Our target was subunit F of the Na(+)-translocating NADH-quinone reductase, a bacterial respiratory sodium pump. The site combined one face of a helix with neighbouring strands and loops.

Here is the target sequence used: MEFTEEELHYMAMNFIGEELQKMGFEFLAVNSKLKKHPQFVTYKKNEKNIFVLVQASLPPDDYTRLPAIASKMVAHAREQDARVWFAGVGITHADDLSRKPVKGEAYKLLFNGFNFLS

And here is the starting nanobody: EVQLVESGGGVVQPGGSLRLSCAASGFSLRFARMYWYRQAAGIERELIASIMFMDYTEYVKSVKGRFTISRDNSENTMYLQMNSLRAEDTGLYYCAKLVDPNIMPPRSELAGKLYWGQGTLVTVSS

Predicted complex (target, then binder):
């Protein structure tokens, strides 16, 4: 059975949220709805807030490709004196990275680090 | 260091209820994939429920409709509400955290890829 788009989004957000917390960020906002951006707004004392865009992608899509809204988000963040990071997350079957994940079977999340858009 | 401390176990009559707690430290529960397992005497640990971000939950058939997994992110605590308890629910209950969020192992290997608590004993007897 295939994962829904919403499930894939939650999987990516869970992974990135945990990564951001490990880096010492706190969250001013967490927006899990599919079309609501940014997915995270982070706070850390004496640093600019960061708008974090998170995007889940399935094979054969390039999980590192910037989302279409990236330039708009950079403009909005500038108005708020905030930075923008992008976290692209590929989700694949564990046995074959070119295969889509299947519910009930092993899977992997691929993440090549944050892309600092500003 | 990841630590998980279960509490709330005890003795209860059939048909009764208990609420188990899992206090987490060393990480934030908010985004973690978390599990409840149980172990009856002489049997391997059995996965019974899981929870992840936005309270997305899954249950095995034997507890579905009777048990509810939840969490309070502000207290960094996960819960298992157990209703309509039966004698066969007797056992040691463990909370657990997926070690590597990048890789979801097959279910047969999952137990070896978790951080574990020490367990809390639930006894259902008349």
């Amino acid at each position: 059975m295939e994962f829904t788009e919403e499930e894939l989004h939650y999987m990516a957000m869970n992974f990135i949220g945990e990564e951001l917390q490990k880096m010492g960020f706190e969250f001013l906002a967490v927006n899990s709805k599919l079309k609501k951006h940014p997915q995270f707004v982070t706070y850390k004392k004496n640093e600019k807030n960061i708008f974090v865009l998170v995007q889940a992608s399935l094979p054969p899509d390039d999980y590192t490709r910037l989302p279409a809204i990236a330039s708009k988000m950079v403009a909005h963040a500038r108005e708020q004196d905030a930075r923008v990071w992008f976290a692209g997350v590929g989700i694949t079957h564990a046995d074959d990275l070119s295969r889509k994940p299947v519910k009930g079977e092993a899977y992997k999340l691929l993440f090549n680090g944050f892309n600092f858009l500003s | 260091e990841v630590q998980l401390v279960e509490s709330g176990g005890g003795v209860v009559q059939p048909g009764g209820s208990l609420r188990l707690s899992c206090a987490a430290s060393g990480f934030s529960l908010r985004f973690a994939r978390m599990y409840w397992y149980r172990q009856a005497a002489g049997i391997e640990r059995e996965l019974i429920a899981s929870i992840m971000f936005m309270d997305y939950t899954e249950y095995v058939k034997s507890v579905k409709g009777r048990f509810t997994i939840s969490r309070d992110n502000s207290e960094n605590t996960m819960y298992l509400q157990m209703n309509s308890l039966r004698a066969e629910d007797t056992g040691l209950y463990y909370c657990a955290k997926l070690v590597d969020p990048n890789i979801m192992p097959p279910r047969s290997e999952l137990a070896g890829k978790l951080y574990w608590g020490q367990g809390t004993l639930v006894t259902v007897s008349s």

Numbering runs sequentially along each chain, without an antibody scheme. Every structure and binding outcome here was computed, not measured.

At the start, the binder's CDR1 and CDR2 loops met the target helix from Tyr10 to Gln21, while CDR3 also reached the strand carrying Tyr107 and Leu109.

## Trial 1

We begin with valine in place of Tyr56 and alanine in place of Asn102. Tyr56 had hydrogen-bonded to target Glu7; Asn102 had touched target Phe15 and paired backbones with Leu109. Relative to the start, predicted affinity rose greatly, and both substitutions were carried forward.

Val56 now rested against target Tyr10, and Ala102 kept the asparagine's contacts. Binder Phe31 gained a backbone hydrogen bond to target Asn14, and binder Pro106 met target Ala106. Small nonpolar groups probably suited these aromatic neighbours, though neither substitution was tested alone.

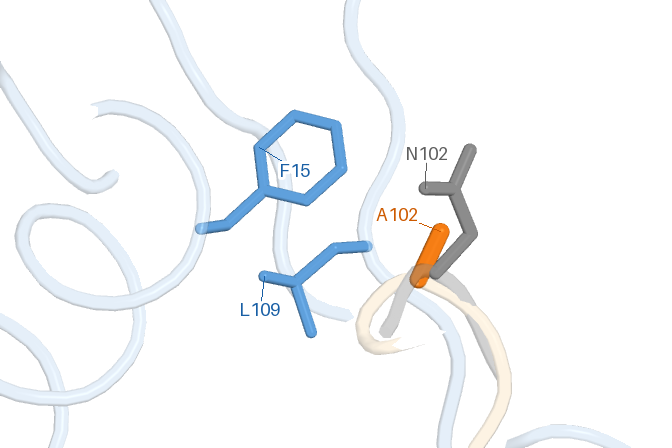
Alanine (orange) in place of Asn102 (gray), with target Phe15 and Leu109 (blue). In every panel, a dashed line is a polar contact in that particular model; the discussion ignores those that don't recur across predictions.

## Trial 2

Next came leucine in place of Phe53 and glycine in place of Ala102. Phe53 had spanned target Tyr10, Met13, Asn14, Val30 and Ser32, while Ala102 touched Phe15. As a result, modelled affinity decreased.

Leucine reached only target Met13 and Asn14, and glycine lost Phe15. The backbone hydrogen bonds survived, so lost packing was the likely cost.

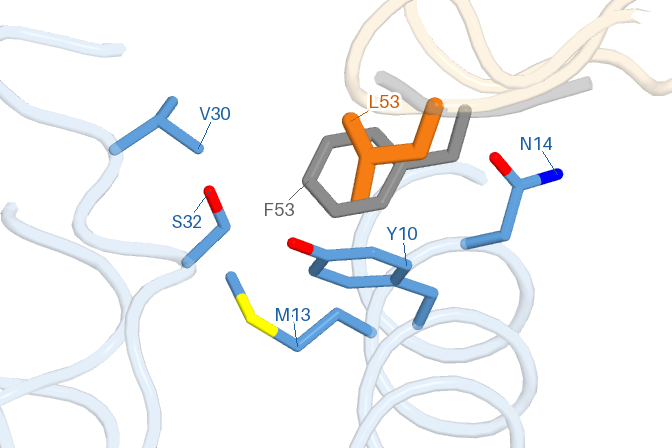
Leucine in place of Phe53, with target Tyr10, Met13, Asn14, Val30 and Ser32.

## Trial 3

This trial put lysine in place of Arg30, arginine in place of Phe53 and valine in place of Met104. Arg30 had touched target Val30, bordering Phe53's patch; Met104 had lain against target Tyr107, their backbones hydrogen-bonded. Predicted binding deteriorated sharply.

No reliable bound arrangement emerged. Putting charge into a largely nonpolar patch may have contributed.

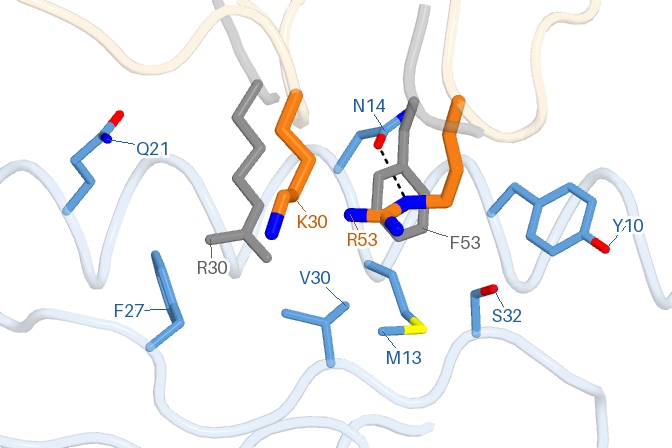
Arginine in place of Phe53 and lysine in place of Arg30, near target Tyr10 and Val30.

## Trial 4

Now take isoleucine in place of Met52, phenylalanine in place of Pro101 and isoleucine in place of Met104. On the target, Met52 had touched Tyr10 and Met11, Pro101 had met Phe15, and Met104 had met Tyr107. The prediction: far weaker binding than the best design so far.

The binder could not be placed with confidence. Added bulk or branching might have spoiled the fit.

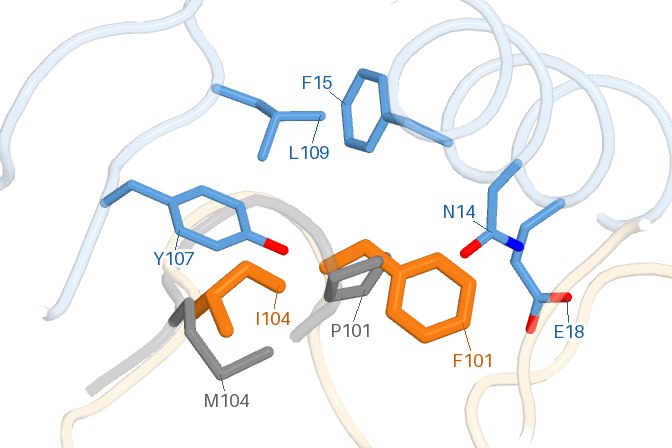
Phenylalanine in place of Pro101 and isoleucine in place of Met104, near target Phe15 and Tyr107.

## Trial 5

Consider serine in place of Ala32, arginine in place of Met52 and glycine in place of Met54. Ala32 had grazed target Asn14, and the methionines together covered target Tyr10, Met11 and Ser32. Computed affinity was lowered.

Serine hydrogen-bonded to target Asn14 and Glu18, but arginine and glycine made only glancing contact, and binder Phe31 lost target Gln21. The new bonds apparently could not repay the lost packing.

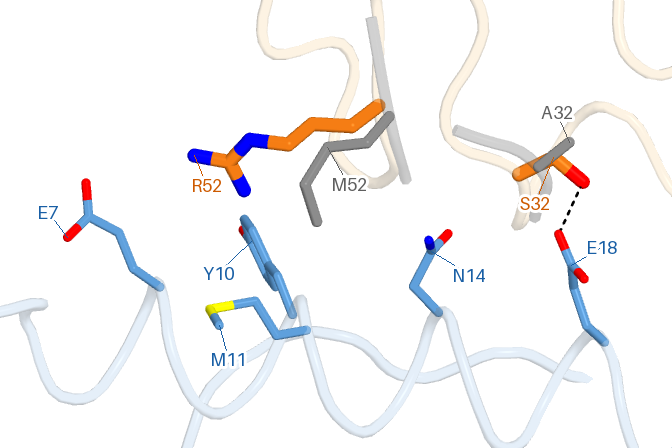
Arginine in place of Met52 and serine in place of Ala32, near target Tyr10, Met11 and Glu18.

## Trial 6

Within CDR1 came lysine in place of Ser28, methionine in place of Arg30 and isoleucine in place of Arg33. Ser28 and Arg33 had hydrogen-bonded to target Gln21 and Tyr107 respectively, and Arg30 had touched target Val30. With these substitutions, predicted affinity increased, and all three were kept.

Lys28 lay along target Gln21 and Phe27, Met30 retained Val30, and Ile33 skimmed Asn14 and Tyr107. Binder Phe31 and Pro101 lost target Gln21 and Phe15 respectively. Perhaps nonpolar contact served better than hydrogen bonds that compete with water.

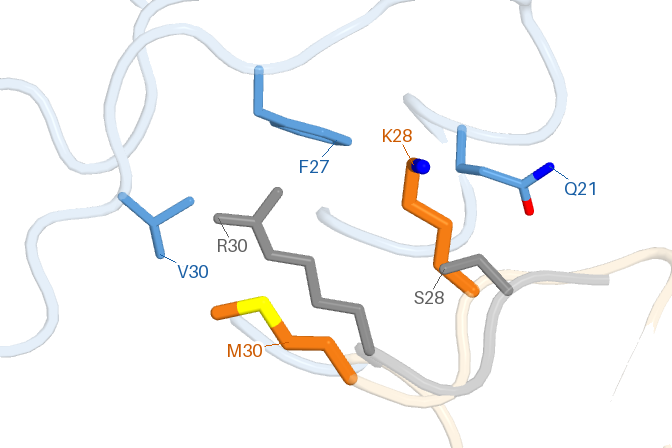
Lysine in place of Ser28 and methionine in place of Arg30, with target Gln21, Phe27 and Val30.

## Trial 7

Here we had asparagine in place of Phe31 and leucine in place of Met54. Phe31 had nestled against target Gly17, Glu18, Phe27 and Phe40, and Met54 against target Tyr10 and Ser32. Modelled binding deteriorated greatly.

Asparagine hydrogen-bonded to target Gln21 but reached neither phenylalanine. Leucine kept only target Ser32, and binder Lys28 lost Phe27. Breaking up the aromatic cluster plausibly contributed.

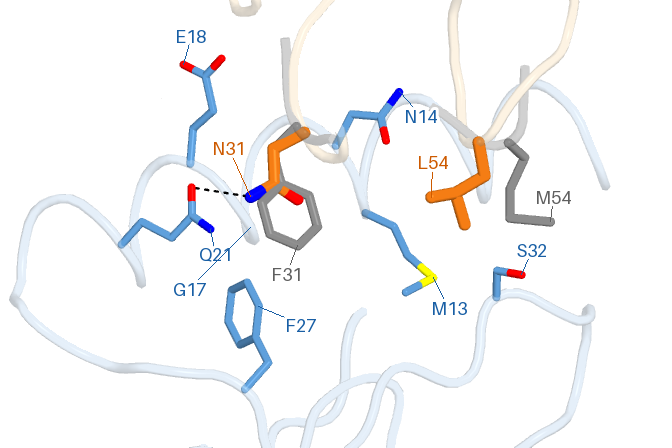
Asparagine in place of Phe31 and leucine in place of Met54, near target Gln21, Phe27 and Ser32.

## Trial 8

Arginine in place of Phe31 came with valine in place of Ile103 and glutamine in place of Met104. Phe31 had occupied that aromatic cluster, while Ile103 brushed target Tyr107 and Met104 leaned on it. The computed result: much weaker binding.

No dependable pose was found, so contacts cannot explain it, although a charge among aromatic rings could be costly to bury.

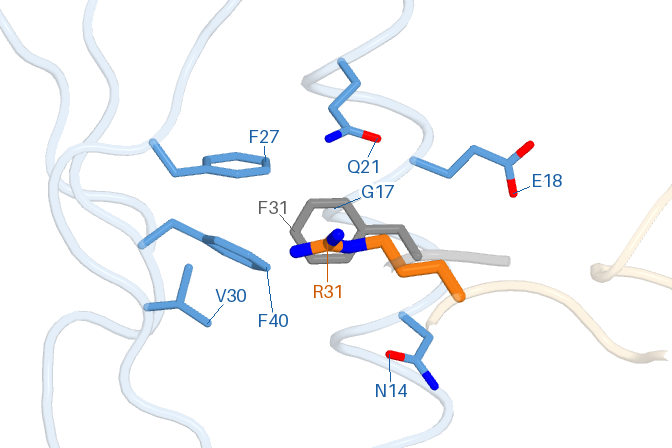
Arginine in place of Phe31, near target Glu18, Phe27 and Phe40.

## Trial 9

Consider lysine in place of Pro101, whose ring had rested on target Glu18. Relative to the best design so far, predicted affinity was lowered.

Yet lysine formed a salt bridge with target Glu18, hydrogen-bonded to Asn14 and touched Phe15, while binder Met30 lost target Val30. Giving up proline's rigidity and stripping water from a charge may have outweighed the added contacts.

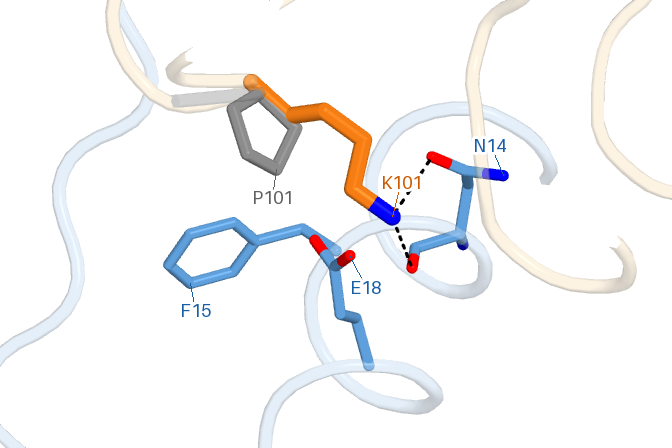
Lysine in place of Pro101, with target Asn14, Phe15 and Glu18.

## Trial 10

Then came tyrosine in place of Phe53, which had filled the patch around target Met13, and methionine in place of Pro106, which had touched target Ala106. As a result, expected affinity fell steeply.

The binder's placement was uncertain. The extra hydroxyl may have fitted poorly, or CDR3 may have loosened without that proline.

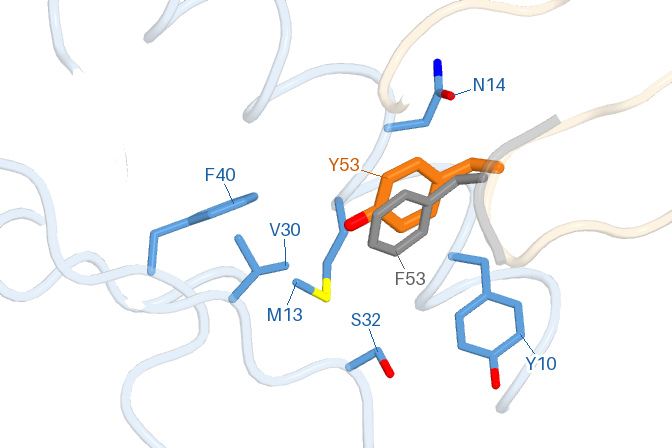
Tyrosine in place of Phe53, overlaid on the earlier design's pose, near target Met13, Val30 and Phe40.

## Trial 11

This trial isolated lysine in place of Met104, the partner of target Tyr107. Predicted binding deteriorated.

Both the packing and the backbone hydrogen bond remained, and binder Pro101 regained target Phe15, so contacts do not explain the drop. An uncharged chain may simply suit that ring better.

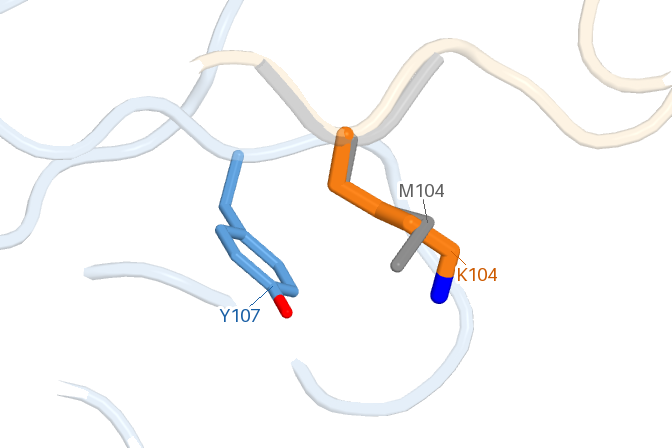
Lysine in place of Met104, with target Tyr107.

## Trial 12

Take tyrosine in place of Ala32, leucine in place of Met52 and isoleucine in place of Met104. On the target, Ala32 had grazed Asn14, Met52 had covered Tyr10 and Met11, and Met104 had held Tyr107. The prediction: far poorer binding.

No convincing complex emerged. Tyrosine may have crowded the helix, or branched chains may have fitted less readily than flexible methionines.

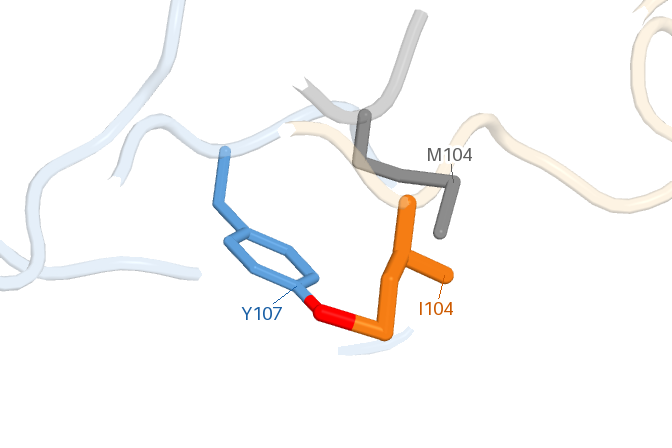
Isoleucine in place of Met104, with target Tyr107.

## Trial 13

Consider proline in place of Met54, which had touched target Tyr10 and Ser32. Modelled affinity was raised, and this became the best design so far.

Proline kept only Tyr10, so added contact was not the reason. Its constrained backbone may have steadied CDR2 in a useful shape.

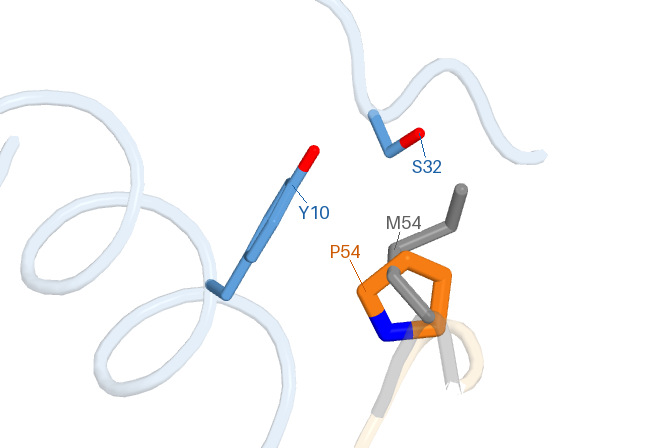
Proline in place of Met54, with target Tyr10 and Ser32.

## Trial 14

Next were tyrosine in place of Phe31 and leucine in place of Ile33. Phe31's contacts now included target Val30, while Ile33 skimmed target Asn14 and Tyr107. With this pair, computed affinity decreased.

Tyrosine lost Val30 but gained packing against target Asn14 and Gln21; leucine's contacts matched isoleucine's. The hydroxyl may have displaced the ring, though leucine could share responsibility.

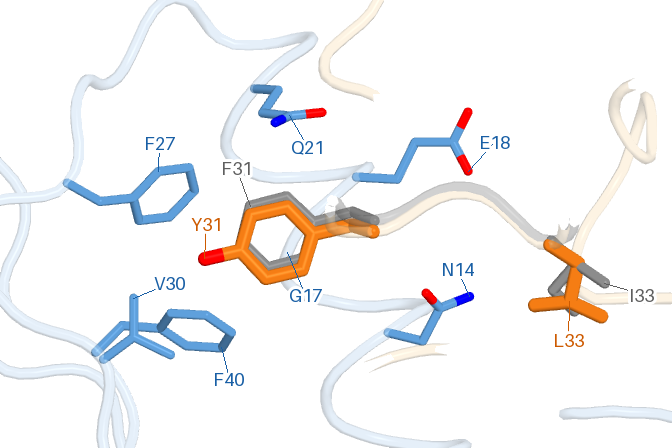
Tyrosine in place of Phe31 and leucine in place of Ile33, near target Asn14, Gln21 and Val30.

## Trial 15

Now we turn to methionine in place of Ile103, which had only brushed target Tyr107. Predicted binding remained comparable, and isoleucine stayed.

Methionine reached target Lys108, a contact that apparently added little.

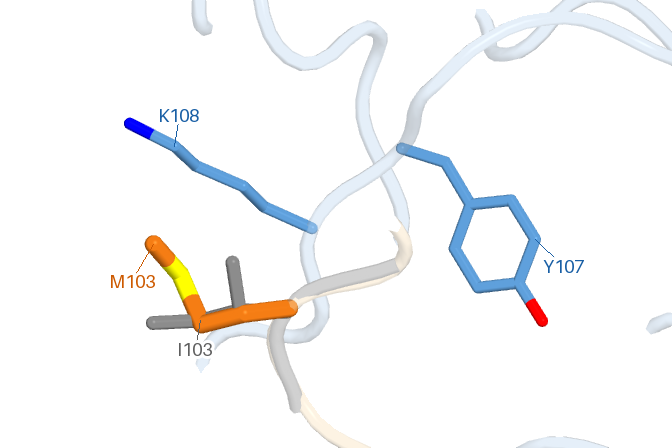
Methionine in place of Ile103, with target Tyr107 and Lys108.

## Trial 16

Take leucine in place of Val56, which had rested on target Tyr10. The modelled result: binding held steady, and valine stayed.

Leucine met the same ring, suggesting that either aliphatic side chain sufficed.

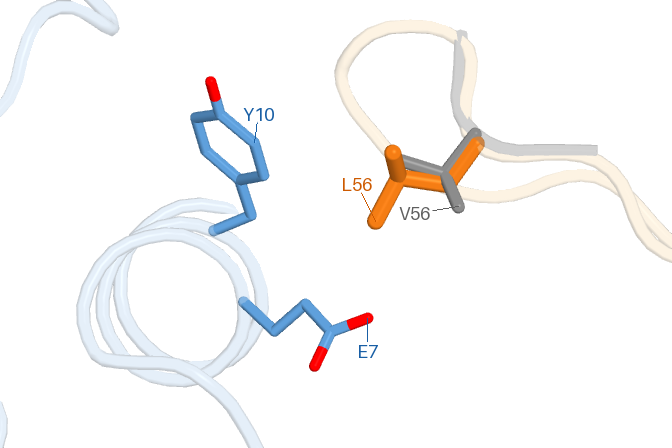
Leucine in place of Val56, with target Glu7 and Tyr10.

## Trial 17

Consider serine in place of Phe31, leucine in place of Pro54 and glutamate in place of Pro105. Phe31 had filled the aromatic cluster, Pro54 had touched target Tyr10, and Pro105 had grazed target Ala106. Predicted affinity was greatly lowered.

There was no trustworthy pose to inspect. Removing an aromatic ring and two prolines plausibly cost both packing and loop shape.

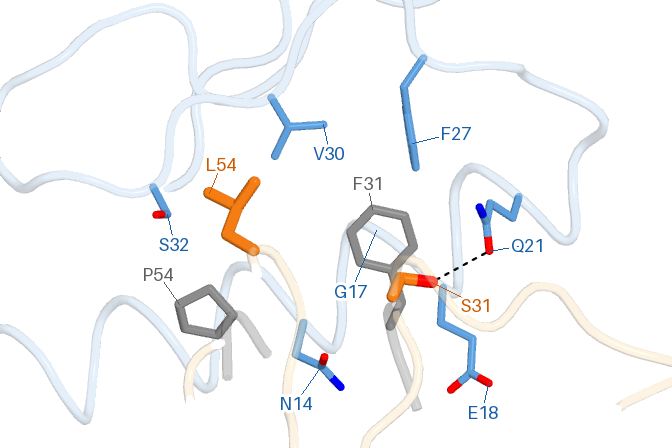
Serine in place of Phe31 and leucine in place of Pro54, near target Gly17, Phe27 and Ser32.

## What the predictions favored

The overall best came from trial 13, combining Lys28, Met30, Ile33, Pro54, Val56 and Ala102. Its interface was confidently modelled, and its predicted binding far exceeded the start's.

Its sequence was: EVQLVESGGGVVQPGGSLRLSCAASGFKLMFAIMYWYRQAAGIERELIASIMFPDVTEYVKSVKGRFTISRDNSENTMYLQMNSLRAEDTGLYYCAKLVDPAIMPPRSELAGKLYWGQGTLVTVSS

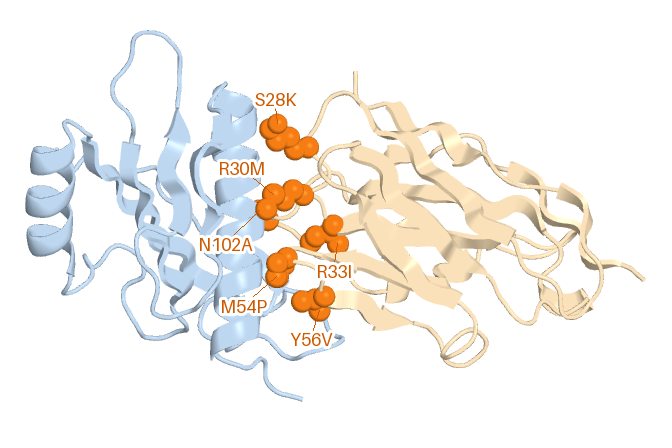
The final complex, with the target pale blue, the binder pale orange and side chains differing from the start as orange spheres.

So what did this target want? The predictions favored phenylalanine at binder positions 31 and 53, the first against target Gly17, Phe27 and Phe40, the second across target Tyr10, Met13 and Val30. Every variant replacing either fared worse, although always alongside other substitutions. Around them, the favored binder had Lys28 and a largely nonpolar rim: Met30, Met52, Pro54, and valine or leucine at 56.

In CDR3, the predictions favored Pro101, a small alanine at 102 and methionine at 104, with backbone hydrogen bonds to target Leu109 and Tyr107. Binder Lys97, never varied, supplied a salt bridge to target Glu18. They argued against lysine at 101 or 104 and, less directly, against small, polar or charged replacements for the two phenylalanines.